Biochemist: The target is AlpA, a phage transcriptional regulator from Alteromonadaceae, or possibly one domain of it: MTITFSHRVIRRPETLSLIGCSKTTLHYLQKQRLFVKPINIGQRAVGYLEHEVQAIIAARAANQSDSEIRFLVEKLEETRTHSANAFLKSVVQYSLTEKKEFAA

The starting design is an 86-residue minibinder: HHQLLKQFKQKAQQAKQFMQQAKQQASKEELAEVFIQAILKMTQLFQQIAQQFKQQQGQGEEGEEEQEELREAFREFFREAFKLAS

Predicted starting complex, target first:
Amino acid sequence: MTITFSHRVIRRPETLSLIGCSKTTLHYLQKQRLFVKPINIGQRAVGYLEHEVQAIIAARAANQSDSEIRFLVEKLEETRTHSANAFLKSVVQYSLTEKKEFAA
Amino acid sequence: HHQLLKQFKQKAQQAKQFMQQAKQQASKEELAEVFIQAILKMTQLFQQIAQQFKQQQGQGEEGEEEQEELREAFREFFREAFKLAS
């Protein structure tokens, strides 16, 4: 089975629930560059990419410093505007073809 | 279980190898994509194994030790991933 992540968009209430914080706390984190800015999904409508939210949560769970969280946030936002889809597809396909004998 | 922790560590090494390969062969933008994907994949695996530990062990002292070993391996994976991506 191919392992892929869908780019699901979630709204602010679900995002707040996932990270366990208030709207005010989320705003503070964004100002400190410790959380990503939302994406536009329509006129005056915004949301968050679920995979970005999950990555930040994971880094927190792994006790990464604020400096490392800011680096992660920067890379997440950079990858929104630059599509490396051809390379990413190649890496995913390569992983699937070498799944059992990769490290042998 | 020790097998689940060993499996996690093996997958973390595979992800590290993919990131090293990307660092040598790909643009900075493509390395960032591989870095993000490695984090997401290992996070899913961590969550699956952590959930299995809770279901099998409960809250005994051996269960806490195994969960801490898993968390340490997860933290080590993140440290290595940040080094490779920076």

Where does it sit?

Structural biologist: Its second and third helices lie against a largely helical target surface, including A55, A58, A62, F71, L72 and L76, with loop residues F5 and Q64 alongside. Every structure and binding change here is a computational prediction, not an observation.

Biochemist: Take Q21A+F82L. What do those binder residues touch?

Structural biologist: Q21 has no steady contact, while F82, in helix 3, packs against target Q64, E68, F71 and L72. The mutant underperforms in silico. L82 keeps only E68 and F71, and contacts elsewhere fall away. Losing the ring is the likelier cause, though Q21A comes with it.

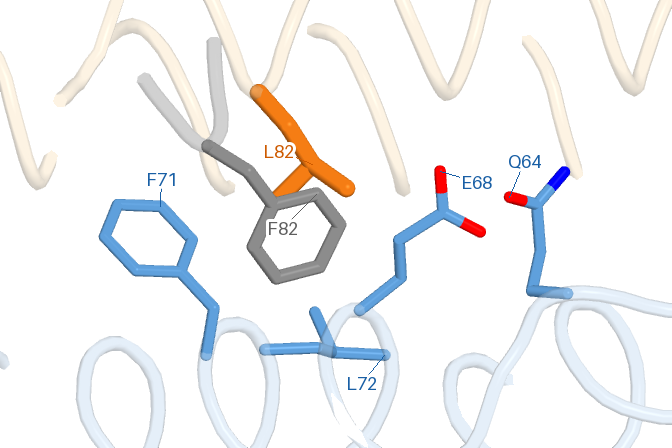
F82L by target Q64, E68, F71 and L72, with the old side chain gray, the new orange and target residues blue. In every panel, a dashed line is a polar contact in that particular model; the text goes by what most predictions agree on, which may be fewer bonds.

Biochemist: And F82Y, at the same spot?

Structural biologist: It is predicted to be strongly advantageous and becomes the running best. The binder shifts, bringing its F35 and I36 against target K75 and its F46 against A58. Y82 touches the same residues as L82, so those contacts don't explain the difference. Perhaps a ring suits target F71 while the hydroxyl suits the polar edge near E68.

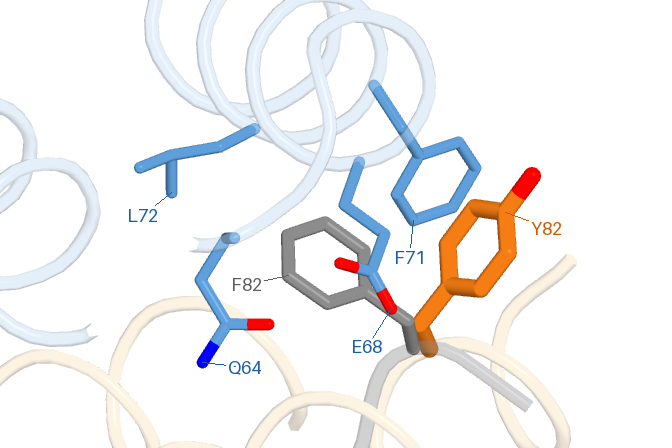
F82Y by target Q64, E68, F71 and L72.

Biochemist: What about I36L+F46M in helix 2?

Structural biologist: I36 rests on target K75, L76 and T79, and F46 on A58 and A61. The pair is predicted to be tolerated, without gain, so the running best stays. L36 keeps its partners and M46 keeps A58, suggesting that other hydrophobic shapes can serve.

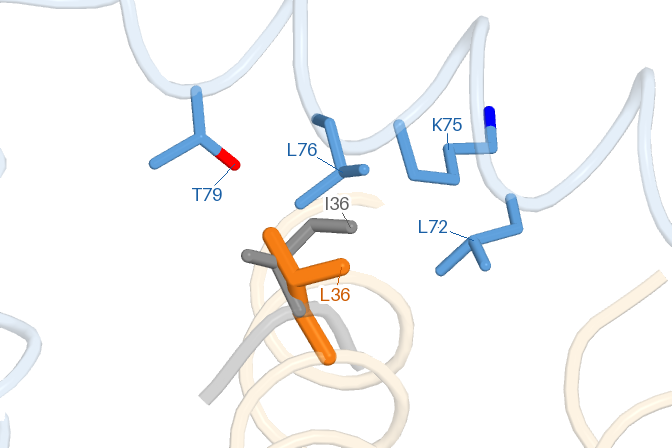
I36L by target L72, K75, L76 and T79.

Biochemist: K11R?

Structural biologist: K11, in helix 1, makes no lasting target contact. The substitution is predicted to be neutral. Arginine keeps the charge and finds no partner either.

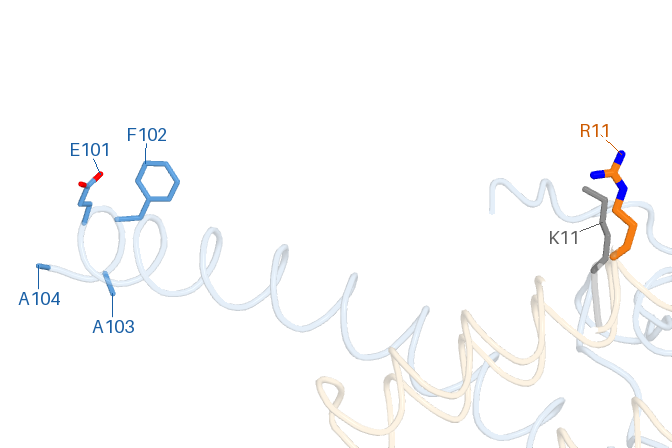
K11R near target E101, F102, A103 and A104.

Biochemist: How does Q44K+R79N fare?

Structural biologist: Q44 lies against target F5, and R79 grazes E68. In silico, the mutant matches the running best. K44 lets go of F5 and N79 brushes Q64 and E68, so neither original contact seems essential.

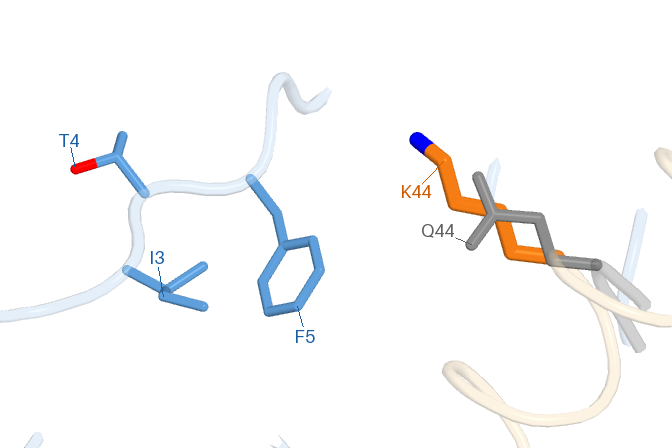
Q44K by target I3, T4 and F5.

Biochemist: And Q10V?

Structural biologist: Q10, in helix 1, has no regular target partner. Valine is predicted to be tolerated, probably because it too stays clear of the interface.

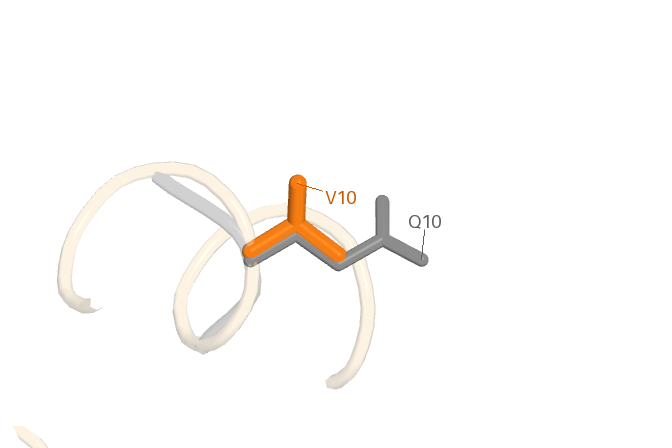
Q10V, with the old binder overlaid on the new pose and no target residue close enough to draw.

Biochemist: What does K11Q do?

Structural biologist: It removes the charge from that unengaged lysine, and predicted binding is essentially unchanged. Q11 is also unengaged, so the charge appears dispensable.

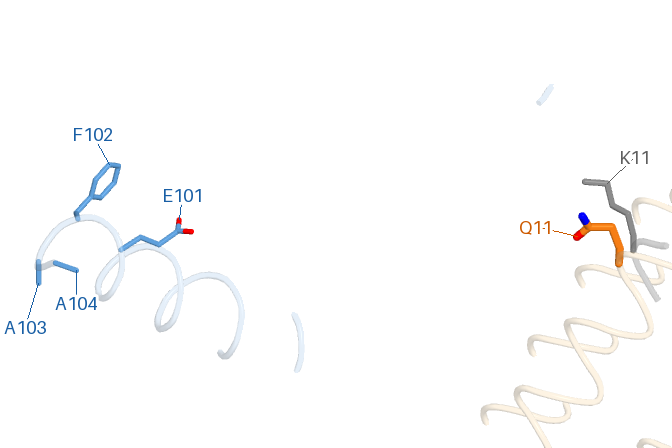
K11Q near target E101, F102, A103 and A104.

Biochemist: Q14W+I39V?

Structural biologist: Q14 has no steady contact, and I39 skims target A55 and L72. The mutant is predicted to be neutral. V39 skims the same residues and W14 grazes S95. Binder Q37 and K41 reach target V92 and L96, apparently to no net benefit.

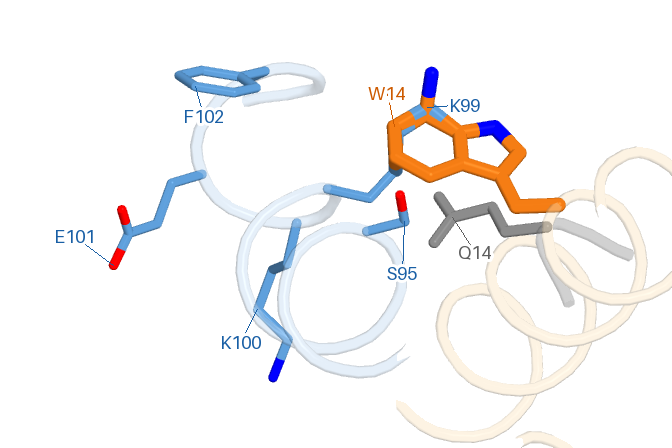
Q14W near target S95, K99, K100, E101 and F102.

Biochemist: What happens with L40R?

Structural biologist: L40 sits against target F5 and H51. Arginine is predicted to be tolerated, with no advantage. The binder shifts, and R40 keeps both partners while hydrogen-bonding to the backbone of target S6. Its long aliphatic stem probably stands in for leucine.

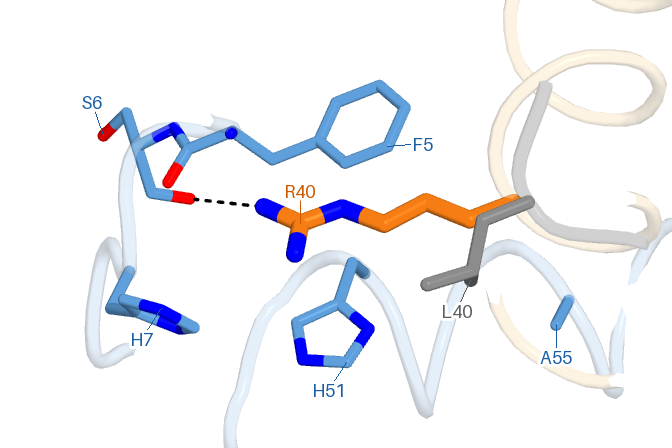
L40R by target F5, S6, H7, H51 and A55.

Biochemist: And F18V?

Structural biologist: F18 touches target F102 in the starting design but has no steady partner in the running best. The mutant comes out level in silico. V18 only brushes target V91 and S95, so the ring seems unnecessary.

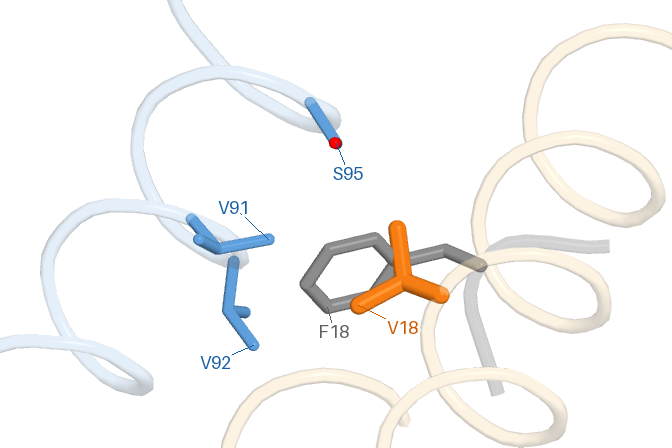
F18V near target V91, V92 and S95.

Biochemist: How about K11V+A32Y?

Structural biologist: K11 is unengaged, while A32, in helix 2, lightly touches target K75 and T79. The mutant underperforms badly in silico. Y32 presses on K75, the binder moves, and its F46 loses target A58 and A61. Since position 11 accepts other substitutions, I suspect tyrosine's bulk, though it isn't isolated.

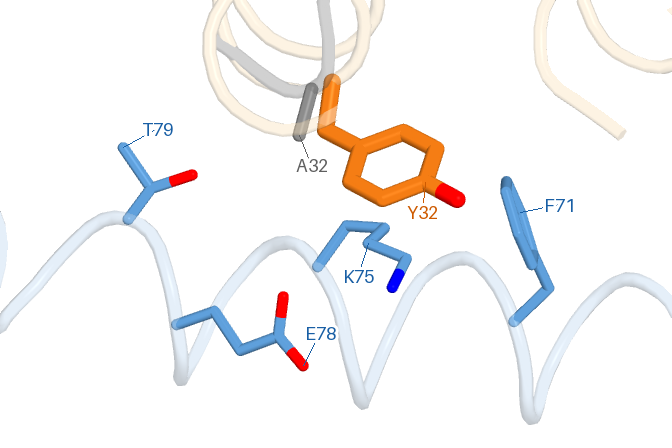
A32Y by target F71, K75, E78 and T79.

Biochemist: A32Y+R75L?

Structural biologist: Alongside that same alanine, this replaces binder R75, which hydrogen-bonds to the target's N63 backbone and leans on Q64. It is predicted to be severely damaging, and no reliable pose emerges. The shared A32Y again suggests crowding, but leucine also cannot make R75's hydrogen bond.

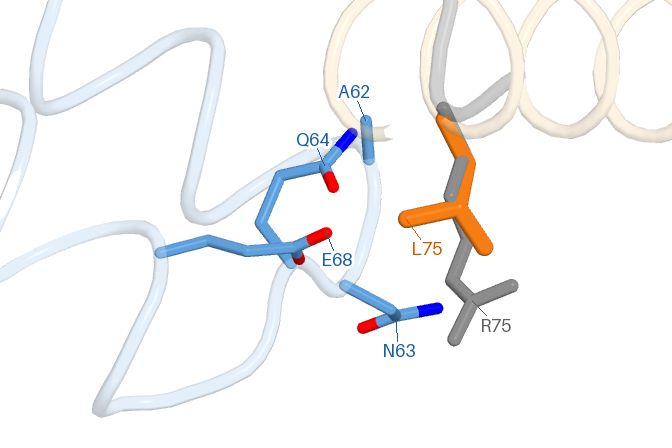
R75L overlaid on the running best's pose, by target A62, N63, Q64 and E68.

Biochemist: What about K41R?

Structural biologist: K41, in helix 2, has no consistent partner. The swap is predicted to be tolerated. R41 just reaches target I3, and binder E29 gains a hydrogen bond to target H82, without evident benefit.

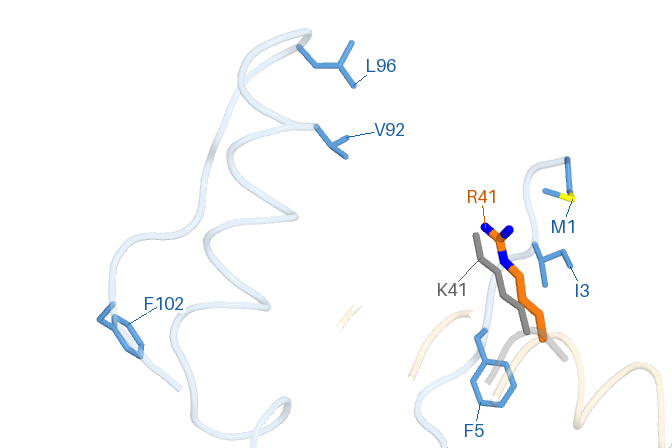
K41R near target M1, I3, F5, V92, L96 and F102.

Biochemist: F74Y+F78T, in helix 3?

Structural biologist: F74 covers target A58 and A62, and F78 lies against Q64, E68 and L72. The pair is predicted to be highly damaging, leaving no trustworthy pose. Threonine may leave a cavity, or tyrosine's hydroxyl may be buried against the alanines; this mutant can't separate the two.

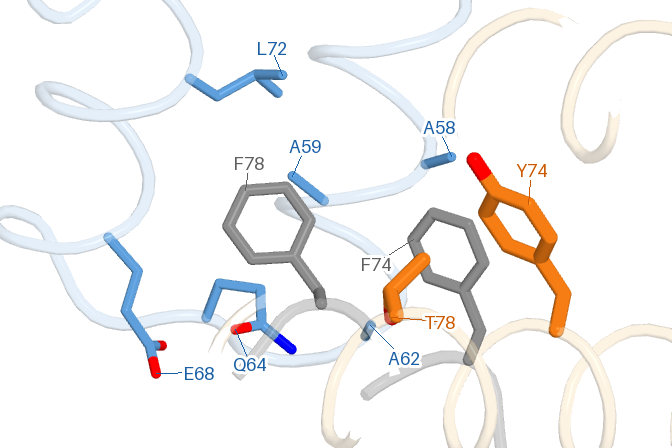
F74Y+F78T by target A58, A59, A62, Q64, E68 and L72.

Biochemist: And Q14M?

Structural biologist: Q14 holds no stable contact, and the substitution is predicted to be neutral. Methionine makes none either, which presumably explains it.

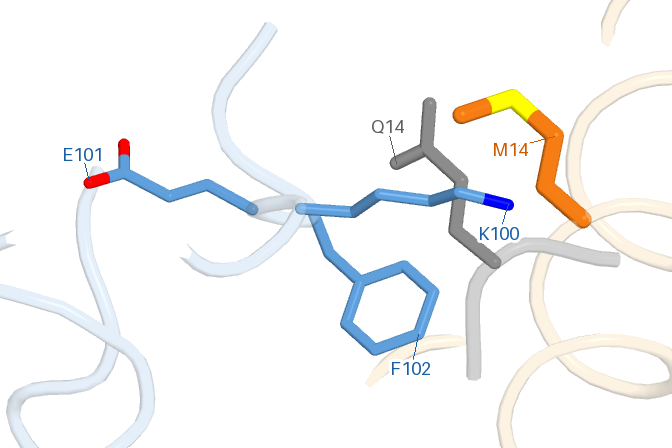
Q14M near target K100, E101 and F102.

Biochemist: What does E33Y do?

Structural biologist: E33 hydrogen-bonds to target H82. In silico, the mutant is on a par with the running best. The binder shifts and Y33 packs against H82, perhaps compensating for the lost bond.

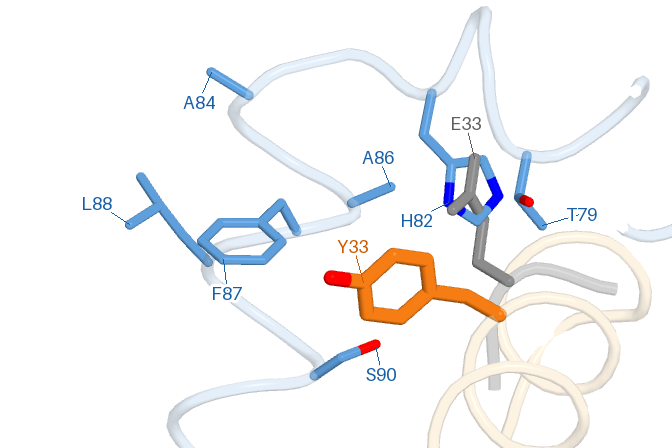
E33Y near target T79, H82, A84, A86, F87, L88 and S90.

Biochemist: F78I?

Structural biologist: This replaces the ring against target Q64, E68 and L72. It underperforms heavily in silico, with no dependable pose. Hydrophobicity alone seems insufficient: isoleucine, like threonine, is smaller and beta-branched, and probably cannot fill the ring's space.

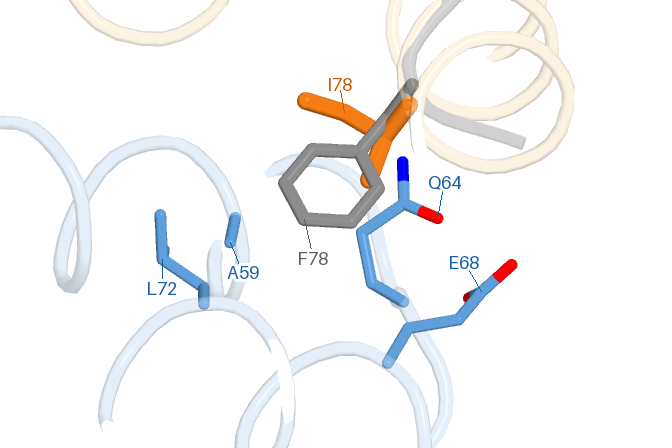
F78I overlaid on the running best's pose, by target A59, Q64, E68 and L72.

Biochemist: How does E33D+T43S fare?

Structural biologist: E33 has its bond to target H82, and T43 rests on A58. The pair is predicted to be damaging. D33 keeps the bond, but S43 only grazes A55 and A58, the binder shifts, and its Q44 loses target F5. Threonine's missing methyl may matter, though the shorter aspartate could also pull the helix out of place.

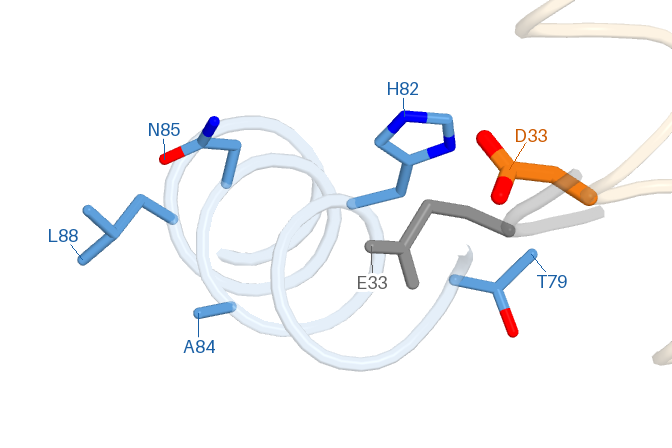
E33D near target T79, H82, A84, N85 and L88.

Biochemist: And I36V+S86Q?

Structural biologist: I36 contacts target K75, L76 and T79, and the terminal S86 contacts F71. The mutant outperforms the running best in silico and replaces it. V36 keeps K75 and L76, Q86 only brushes F71, and binder I39 and R75 settle against target L72 and A62. Valine may let helix 2 sit closer, but neither substitution can be credited alone.

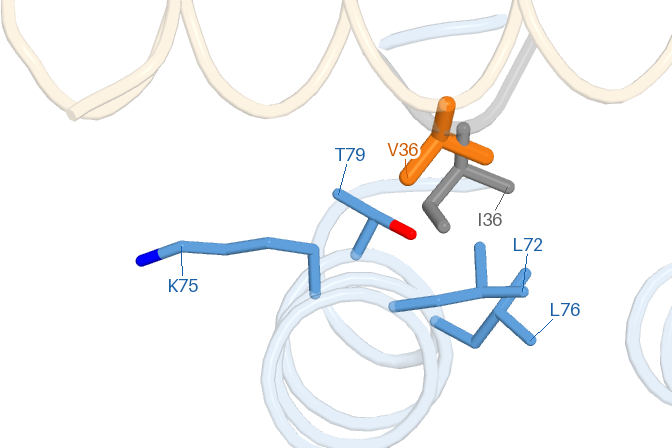
I36V by target L72, K75, L76 and T79.

Biochemist: Which design is best overall?

Structural biologist: That one, carrying I36V+F82Y+S86Q. It far outperforms the start in silico, with a confidently modelled interface: HHQLLKQFKQKAQQAKQFMQQAKQQASKEELAEVFVQAILKMTQLFQQIAQQFKQQQGQGEEGEEEQEELREAFREFFREAYKLAQ

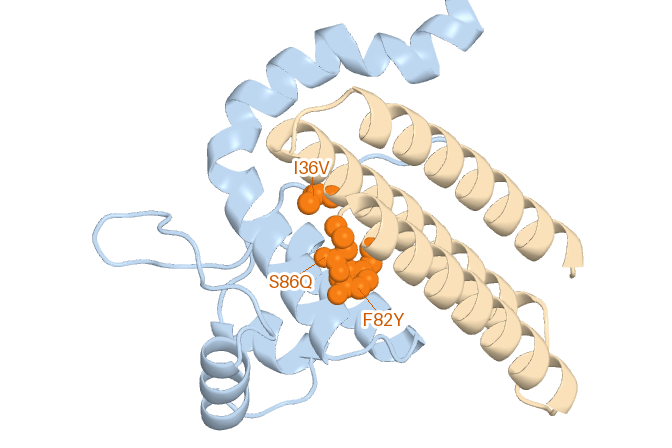
The final complex, with the target pale blue, the binder pale orange and side chains differing from the start as orange spheres.

Biochemist: So what does this target want from a binder?

Structural biologist: The predictions favor aromatic side chains along helix 3: phenylalanine at 78 against target Q64, E68 and L72, and tyrosine at 82 against E68 and F71. F74 over the target's alanines and R75 beside Q64 are worth keeping, though neither is changed alone.

On helix 2, they favor hydrophobic packing from F35, V36 and I39 across target F71, L72, K75 and L76, with T43 against A58. Position 40 takes leucine or arginine against target F5 and H51. In the final model, binder K41 also forms a salt bridge with target E98, and Q47 hydrogen-bonds to Q54.

Avoid smaller, branched residues at 78 and, less certainly, leucine at 82, bulk at 32, and shortening 33 and 43 together. Binder positions 10, 11, 14 and 18 in helix 1 appear permissive but offer no predicted gain.